A tryptophan on a loop, just beyond two adjacent tyrosines, marks the binding site on our target, the conjugative transposon protein TcpC from Eubacteriales. Every structure and outcome here is a computational prediction, and none comes from an assay.

Target sequence: MLRRYKNFTAIDTHTVHEKEIIQLRLNDTNGIENFVKNFAKAYYSWDTSKEAIEARTTEISKYLTKELQDLNSDTIRTDIPNSATVTNVLVWNVKQSGTDDFTVAYEVDQQVKEGEQTQAVIENYTVTVHVDKGGAMVITQNPTLVLHKDDNWKIVE

Starting binder, a 91-residue minibinder: SRERRRRLLEESLEIMRVASYRKYRVPYHFFRLVEKYLERLIESGGEGIKLLREAYENVVQIVEVANYRKLPVEVFERVVRLLERVIRESQ

In silico complex, binder last:
């Protein structure tokens, strides 16, 4: 259902100054894309040792507001029956959703291991990224899963 | 705030809807997020607290069963219905 595309903000420019603003926005989009890719590589990978859980918690915290750090603390347990590794992250939409806020849509490809079975899982998410005046980025809403209605888009177990 | 309350409800509902559809594709930590969202909603004391407590109890069962993939789909669907009611009754 969701299409891959890159979309630049609706800043409309017809002057040299306005063209410079568009170029800055394009550079910001690349930075936002990389920020989300790096977040997703950590967020959607997990292993069940205490060391792996702590390392993941530390890494994802670099991308999150303090509130989201708290919400995401201890969300992985040592007795979960699977582990996952991100094999690819594809950002397919970056859309300005507020003055300094961007909604980012991305695909995550995972290998999920449970016992002797390994399964490829592909799923789509969105996050909201805030970019301050200094260019610092932070995720301000936890990822939301993209729901696909059954209209020739069934998810096979 | 009211907007934040609505956001937590909608995010919880979305996760549980996806889980009722394809639970093996929902990472475990999203169910932990729902548990925490519902705790915060209950602590705030807003509308629908009885329904929220019931939804919370069901989510705790999901989180406590390490292999949630073996749970019947009705467990997830019940949480969806409870959260849908909270949203309807809060409008």
């Amino acid at each position: 259902m969701l299409r891959r595309y890159k979309n630049f903000t609706a800043i409309d420019t017809h002057t040299v100054h306005e063209k410079e603003i568009i170029q800055l926005r394009l550079n910001d989009t690349n930075g936002i894309e990389n920020f989300v890719k790096n977040f997703a590589k950590a967020y959607y990978s997990w292993d069940t040792s205490k060391e792996a859980i702590e390392a993941r918690t530390t890494e994802i915290s670099k991308y999150l507001t303090k509130e989201l750090q708290d919400l995401n603390s201890d969300t992985i347990r040592t007795d979960i029956p699977n582990s996952a590794t991100v094999t690819n992250v594809l950002v397919w939409n970056v859309k300005q959703s507020g003055t300094d806020d961007f909604t980012v849509a991305y695909e995550v490809d995972q290998q999920v291991k449970e016992g002797e079975q390994t399964q490829a899982v592909i799923e789509n998410y969105t996050v909201t990224v805030h970019v301050d005046k200094g260019g610092a980025m932070v995720i301000t809403q936890n990822p939301t899963l993209v729901l696909h209605k059954d209209d020739n888009w069934k998810i096979v177990e | 705030s009211r907007e934040r309350r609505r956001r937590l409800l909608e995010e919880s509902l979305e996760i549980m809807r996806v889980a009722s559809y394809r639970k093996y594709r929902v990472p475990y930590h999203f169910f932990r997020l729902v548990e925490k969202y519902l705790e915060r909603l209950i602590e705030s004391g807003g509308e629908g607290i009885k329904l929220l407590r019931e939804a919370y109890e069901n989510v705790v069962q999901i989180v406590e069963v390490a292999n949630y993939r073996k749970l019947p789909v009705e467990v997830f669907e019940r949480v969806v219905r409870l959260l849908e009611r909270v949203i309807r009754e809060s409008q």

The binder's second helix lies against the target's Tyr43, Tyr44, Trp46 and the stretch from Leu71 to Arg77, while its first helix runs past target Gln141 and Leu145. Each mutant makes one replacement in the baseline, the best binder so far.

## Mutant 1: position 14

Problem: True or false: Glu14Asn would cost the binder some of its predicted binding.

Solution: False; the model shows a large gain. Glu14, on the first helix, only grazes target Thr144, Leu145 and Leu147. Asn14 rests against Thr144 and hydrogen-bonds to the Leu145 backbone. A short, neutral amide probably suits this strand better than a longer acid with no charged partner. Asn14 joins the baseline.

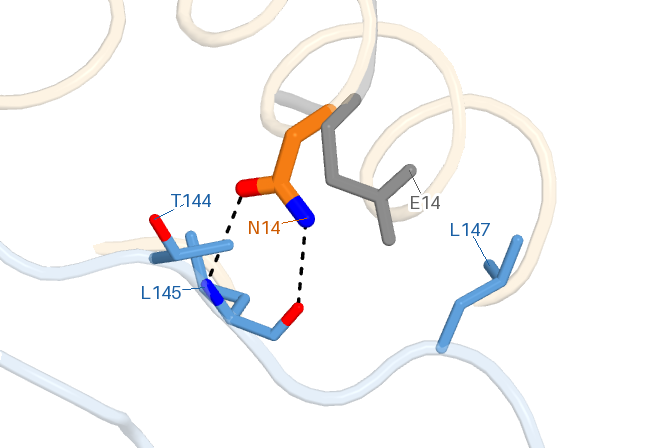
Glu14Asn beside Thr144, Leu145 and Leu147, with the old side chain gray, the new one orange and target residues blue. Here and below, any dashes link polar atoms that lie close in one sampled model; some don't hold up in repeat predictions, and the text doesn't count them.

## Mutant 2: position 11

Problem: What is your call on Glu11Gln: keep, cut, or indifferent?

Solution: Keep; predicted binding improves. Glu11, a helical turn from Asn14, merely brushes target Gln141 and Asn142, whereas Gln11 hydrogen-bonds to the Asn142 backbone. The amide can donate a hydrogen bond where a carboxylate cannot, which may explain the gain. Elsewhere, binder Arg25 trades packing on target Val121 for a salt bridge with target Glu123. Gln11 is carried forward.

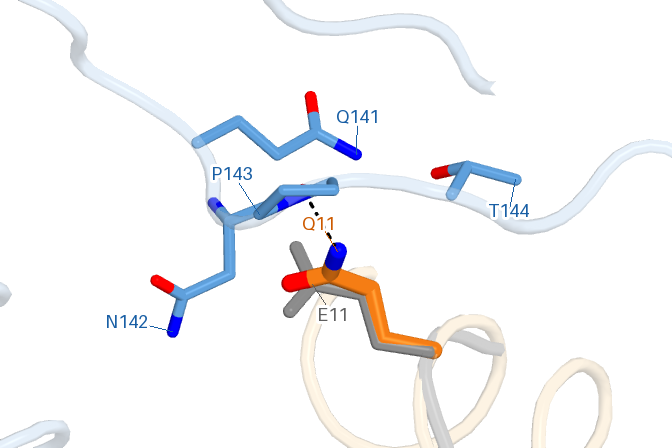
Glu11Gln with target residues Gln141 through Thr144.

## Mutant 3: position 64

Problem: Is predicted binding worse or better with Glu64Arg?

Solution: Much worse. Glu64, on the third helix, makes only glancing contact with target Arg77, yet the mutant cannot be placed reliably on the target. A positive charge near Arg77 could be repulsive, but so faint a contact leaves the cause uncertain. Glu64 stays.

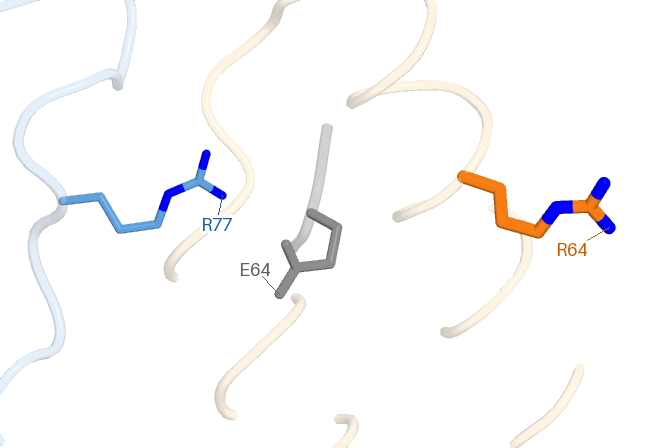
Glu64Arg near target Arg77, with the mutant laid onto the earlier design's pose.

## Mutant 4: position 4

Problem: What would you expect if Arg4Lys were applied to the binder?

Solution: Expect roughly unchanged binding. Arg4, early in the first helix, forms a salt bridge with target Glu67, and Lys4 does the same. Either long, positive side chain seems able to serve this acid. The baseline retains Arg4.

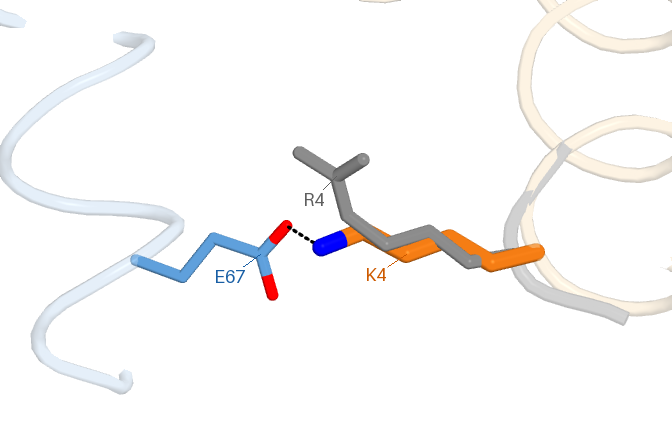
Arg4Lys beside target Glu67.

## Mutant 5: position 32

Problem: Is Arg32Phe predicted to bind better than, worse than, or the same as the baseline?

Solution: Far worse. From the second helix, Arg32 forms a salt bridge with target Asp74, hydrogen-bonds to its backbone and leans on target Thr75. Phe32 packs against target Thr75, Arg77 and Ile80 but can supply neither polar bond. The binder shifts, and its Tyr28 loses a hydrogen bond to Arg77. The added packing apparently cannot make up for releasing Asp74, so Arg32 remains.

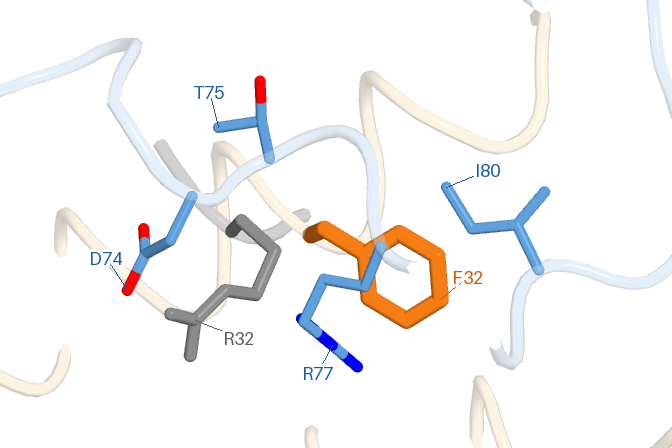
Arg32Phe among target Asp74, Thr75, Arg77 and Ile80.

## Mutant 6: position 33

Problem: True or false: Leu33Gln would cost the binder some of its predicted binding.

Solution: True; the model shows a loss. Leu33, midway along the second helix, nestles against target Leu71, Asn72 and Asn142. Gln33 instead hydrogen-bonds to target Tyr43 and Asn72 and touches Thr75, while binder Pro27 and His29 lose their packing on target Trp46 and Tyr43, respectively. A nonpolar fit seems worth more here than new hydrogen bonds, which must compete with water. Leu33 stays.

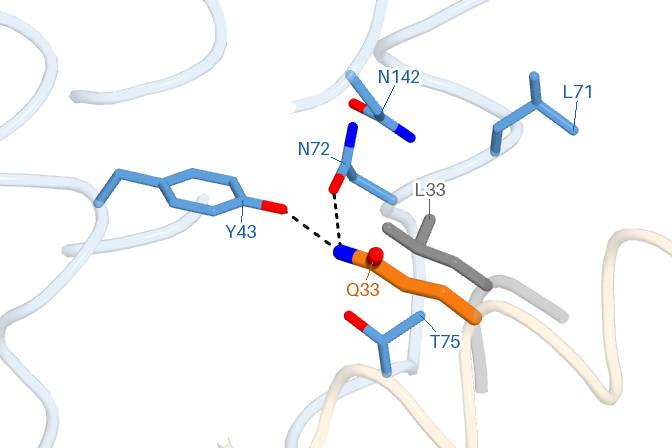
Leu33Gln with target Tyr43, Leu71, Asn72, Thr75 and Asn142.

## Mutant 7: position 36

Problem: What is your call on Lys36Arg: keep, cut, or indifferent?

Solution: Indifferent; predicted binding is about level. Lys36, on the second helix, hydrogen-bonds to the backbone of target Asp70, Leu71 and Ser73, and also engages the Leu71 and Ser73 side chains. Arg36 preserves the backbone bonds to Asp70 and Ser73. A positive donor at the end of this target helix may be all that is needed. The baseline keeps Lys36.

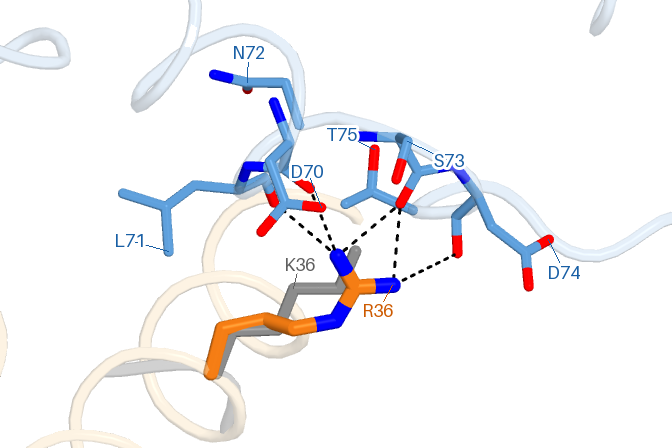
Lys36Arg beside target residues Asp70 through Thr75.

## Mutant 8: position 7

Problem: Is predicted binding worse or better with Arg7Gln?

Solution: Worse, by a wide margin. Arg7, on the first helix, lies against target Gln141, and with Gln7 no trustworthy pose emerges. Arginine's reach or charge may matter, but that modest contact does not explain so large a drop. Arg7 is retained.

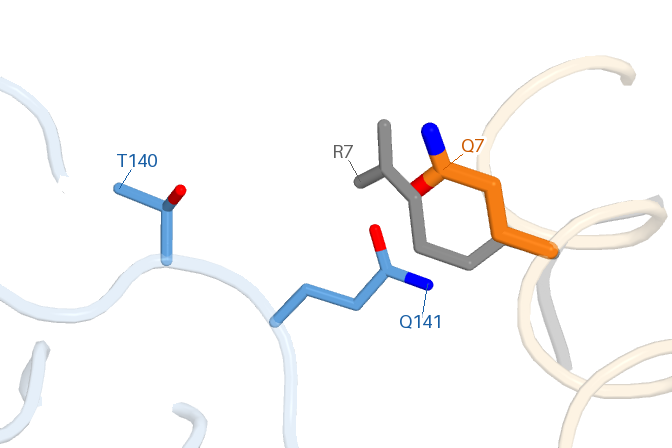
Arg7Gln near target Thr140 and Gln141, with the mutant laid onto the earlier design's pose.

## Mutant 9: position 4

Problem: What would you expect if Arg4Trp were applied to the binder?

Solution: Expect much weaker binding. The salt bridge to target Glu67 disappears, and Trp4 finds no lasting partner. The binder moves, taking its Arg7 off target Gln141 and its Pro27 off target Trp46. Since lysine was tolerated here, the missing charge is a likely cause, though the ring's bulk could contribute. Arg4 stays.

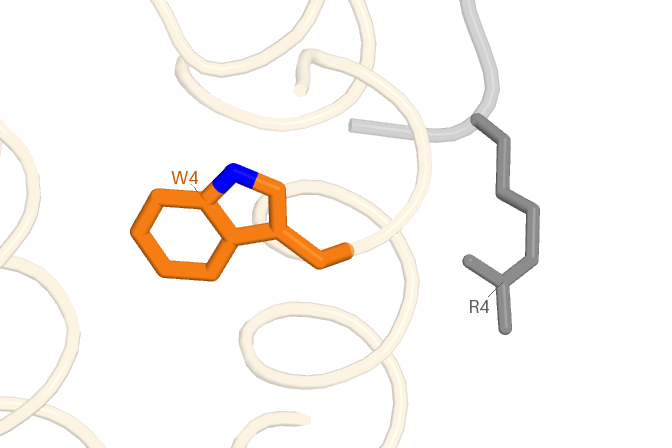
Arg4Trp, with the old binder laid onto the new pose and no target residue close enough to draw.

## Mutant 10: position 29

Problem: Is His29Phe predicted to bind better than, worse than, or the same as the baseline?

Solution: Better. His29, near the start of the second helix, sits among target Tyr43, Trp46, Thr75 and Ile76. Phe29 keeps these neighbours and also reaches target Arg56, while binder Ala66 settles against target Asp79. The larger, less polar ring probably fills this aromatic-lined pocket more fully. Phe29 enters the baseline.

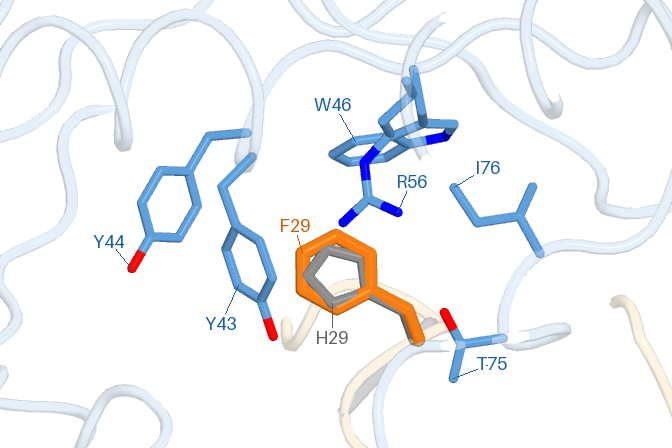
His29Phe among target Tyr43, Tyr44, Trp46, Arg56, Thr75 and Ile76.

## Mutant 11: position 67

Problem: True or false: Asn67Ser would cost the binder some of its predicted binding.

Solution: True, and the modelled loss is large. Binder Asn67, in the loop after the third helix, rests on target Pro81. With Ser67, the model finds no dependable placement. Serine may be too short for that contact or may alter the loop, but the contacts cannot settle this. Asn67 remains.

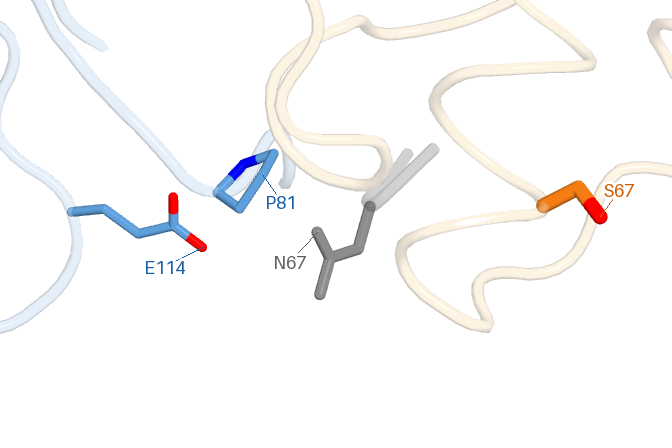
Asn67Ser near target Pro81 and Glu114, with the mutant laid onto the earlier design's pose.

## Mutant 12: position 37

Problem: What is your call on Tyr37Phe: keep, cut, or indifferent?

Solution: Cut; predicted binding worsens sharply. Tyr37, on the second helix, packs against target Leu71 and hydrogen-bonds to target Asn142. With Phe37, the binder's position becomes uncertain. Only the hydroxyl has been removed, which suggests that its bond to Asn142 is an important anchor. Tyr37 stays.

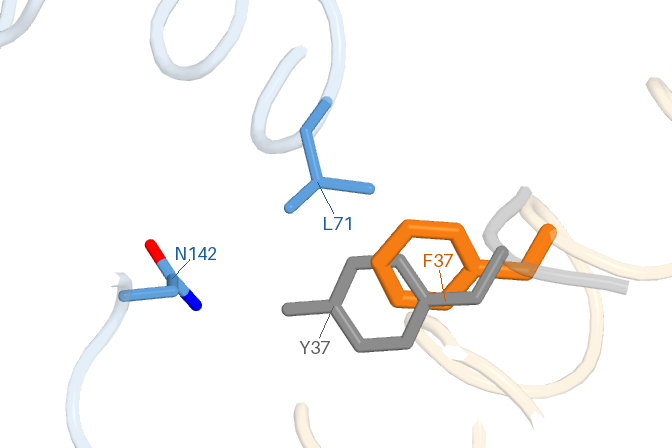
Tyr37Phe beside target Leu71 and Asn142.

## Mutant 13: position 30

Problem: Is predicted binding worse or better with Phe30Thr?

Solution: Far worse. Phe30, on the second helix, occupies a hydrophobic patch formed by target Tyr44, Tyr125, Pro143 and Leu145. Thr30 holds no consistent contact, presumably because it is too small to reach. Binder Tyr28 also lets go of target Arg77, and binder Arg32 drifts close to that like charge. The baseline keeps Phe30.

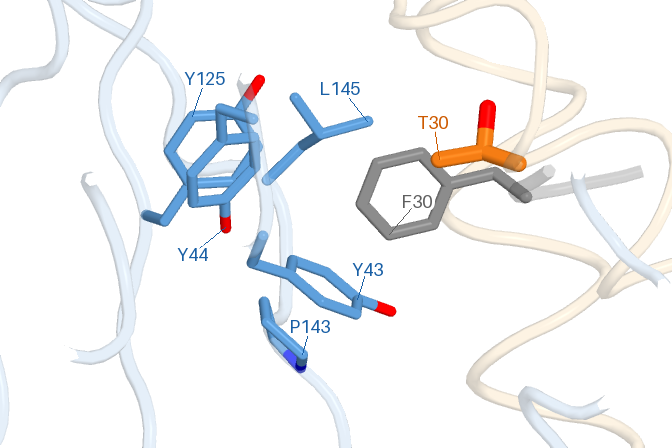
Phe30Thr among target Tyr43, Tyr44, Tyr125, Pro143 and Leu145.

## Mutant 14: position 69

Problem: What would you expect if Arg69His were applied to the binder?

Solution: Expect a steep fall in binding. Arg69, in the loop after the third helix, forms a salt bridge with target Glu114. The His69 mutant has no convincing pose. Histidine is shorter and mostly uncharged at neutral pH, so it probably cannot sustain the bridge. Arg69 is retained.

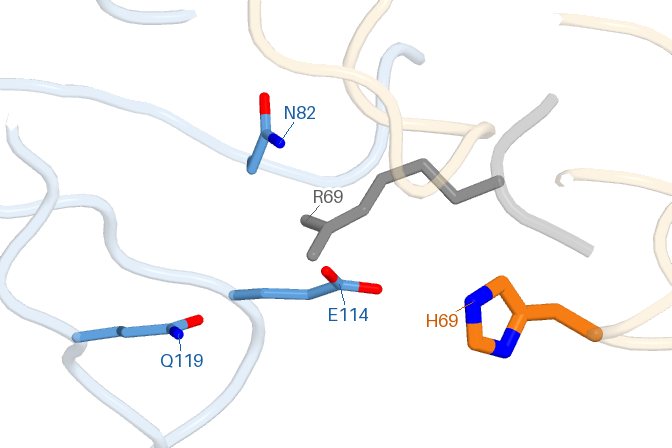
Arg69His near target Asn82, Glu114 and Gln119, with the mutant laid onto the earlier design's pose.

## Mutant 15: position 40

Problem: Is Arg40Ile predicted to bind better than, worse than, or the same as the baseline?

Solution: Much worse. Arg40, late in the second helix, pairs with target Glu67 and lies along target Leu71. Ile40 loses the salt bridge and scarcely reaches Leu71. Farther away, binder Tyr28 and Val63 lose contacts with target Arg77. Both length and charge seem to count, and Arg40 stays.

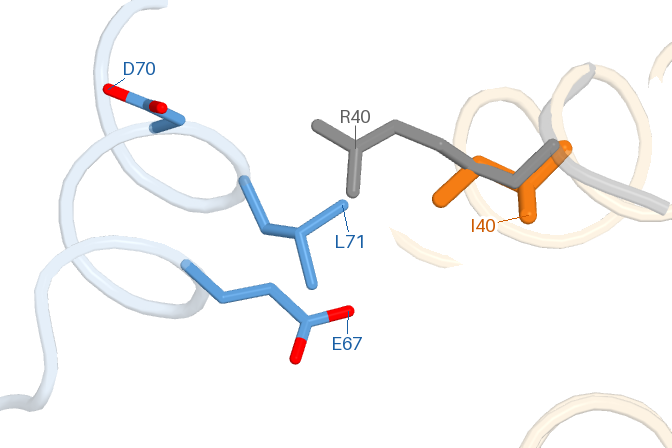
Arg40Ile beside target Glu67, Asp70 and Leu71.

## What the target wants

The best design combines Glu14Asn, Glu11Gln and His29Phe. It has a confidently modelled interface and is predicted to bind far better than the starting binder.

Final binder: SRERRRRLLEQSLNIMRVASYRKYRVPYFFFRLVEKYLERLIESGGEGIKLLREAYENVVQIVEVANYRKLPVEVFERVVRLLERVIRESQ

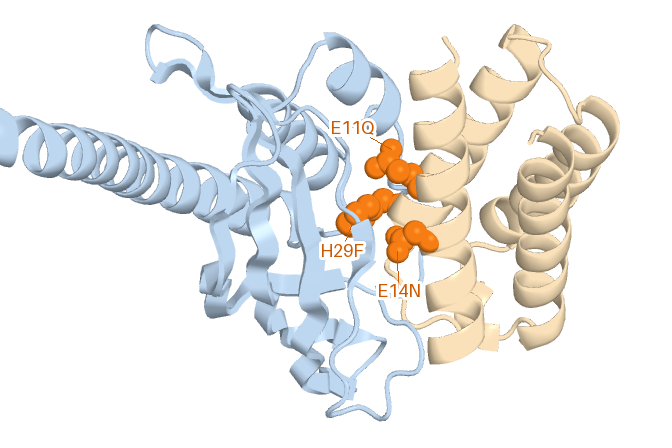
The whole final complex, with the target pale blue, the binder pale orange and side chains that differ from the start as orange spheres.

The predictions favor a nonpolar centre on the binder's second helix: Phe29 in the pocket by target Tyr43 and Trp46, Phe30 on the patch by Tyr44 and Leu145, and Leu33 against Leu71. Next to these, Tyr37 offers its hydroxyl to target Asn142. On the first helix, neutral amides at 11 and 14 are favored for bonding to the target backbone at Asn142 and Leu145.

Around that centre, the predictions favor long, positive side chains: binder positions 4 and 40 facing target Glu67, 32 facing Asp74, 69 facing Glu114, and 36 facing the backbone from Asp70 to Ser73. Lysine and arginine perform about equally at 4 and 36.

The models argue against trading the salt bridges for uncharged residues, shrinking Phe30, making position 33 polar or stripping the hydroxyl from Tyr37. They also favor leaving binder Arg7, Glu64 and Asn67 in place, although the contacts say little about why.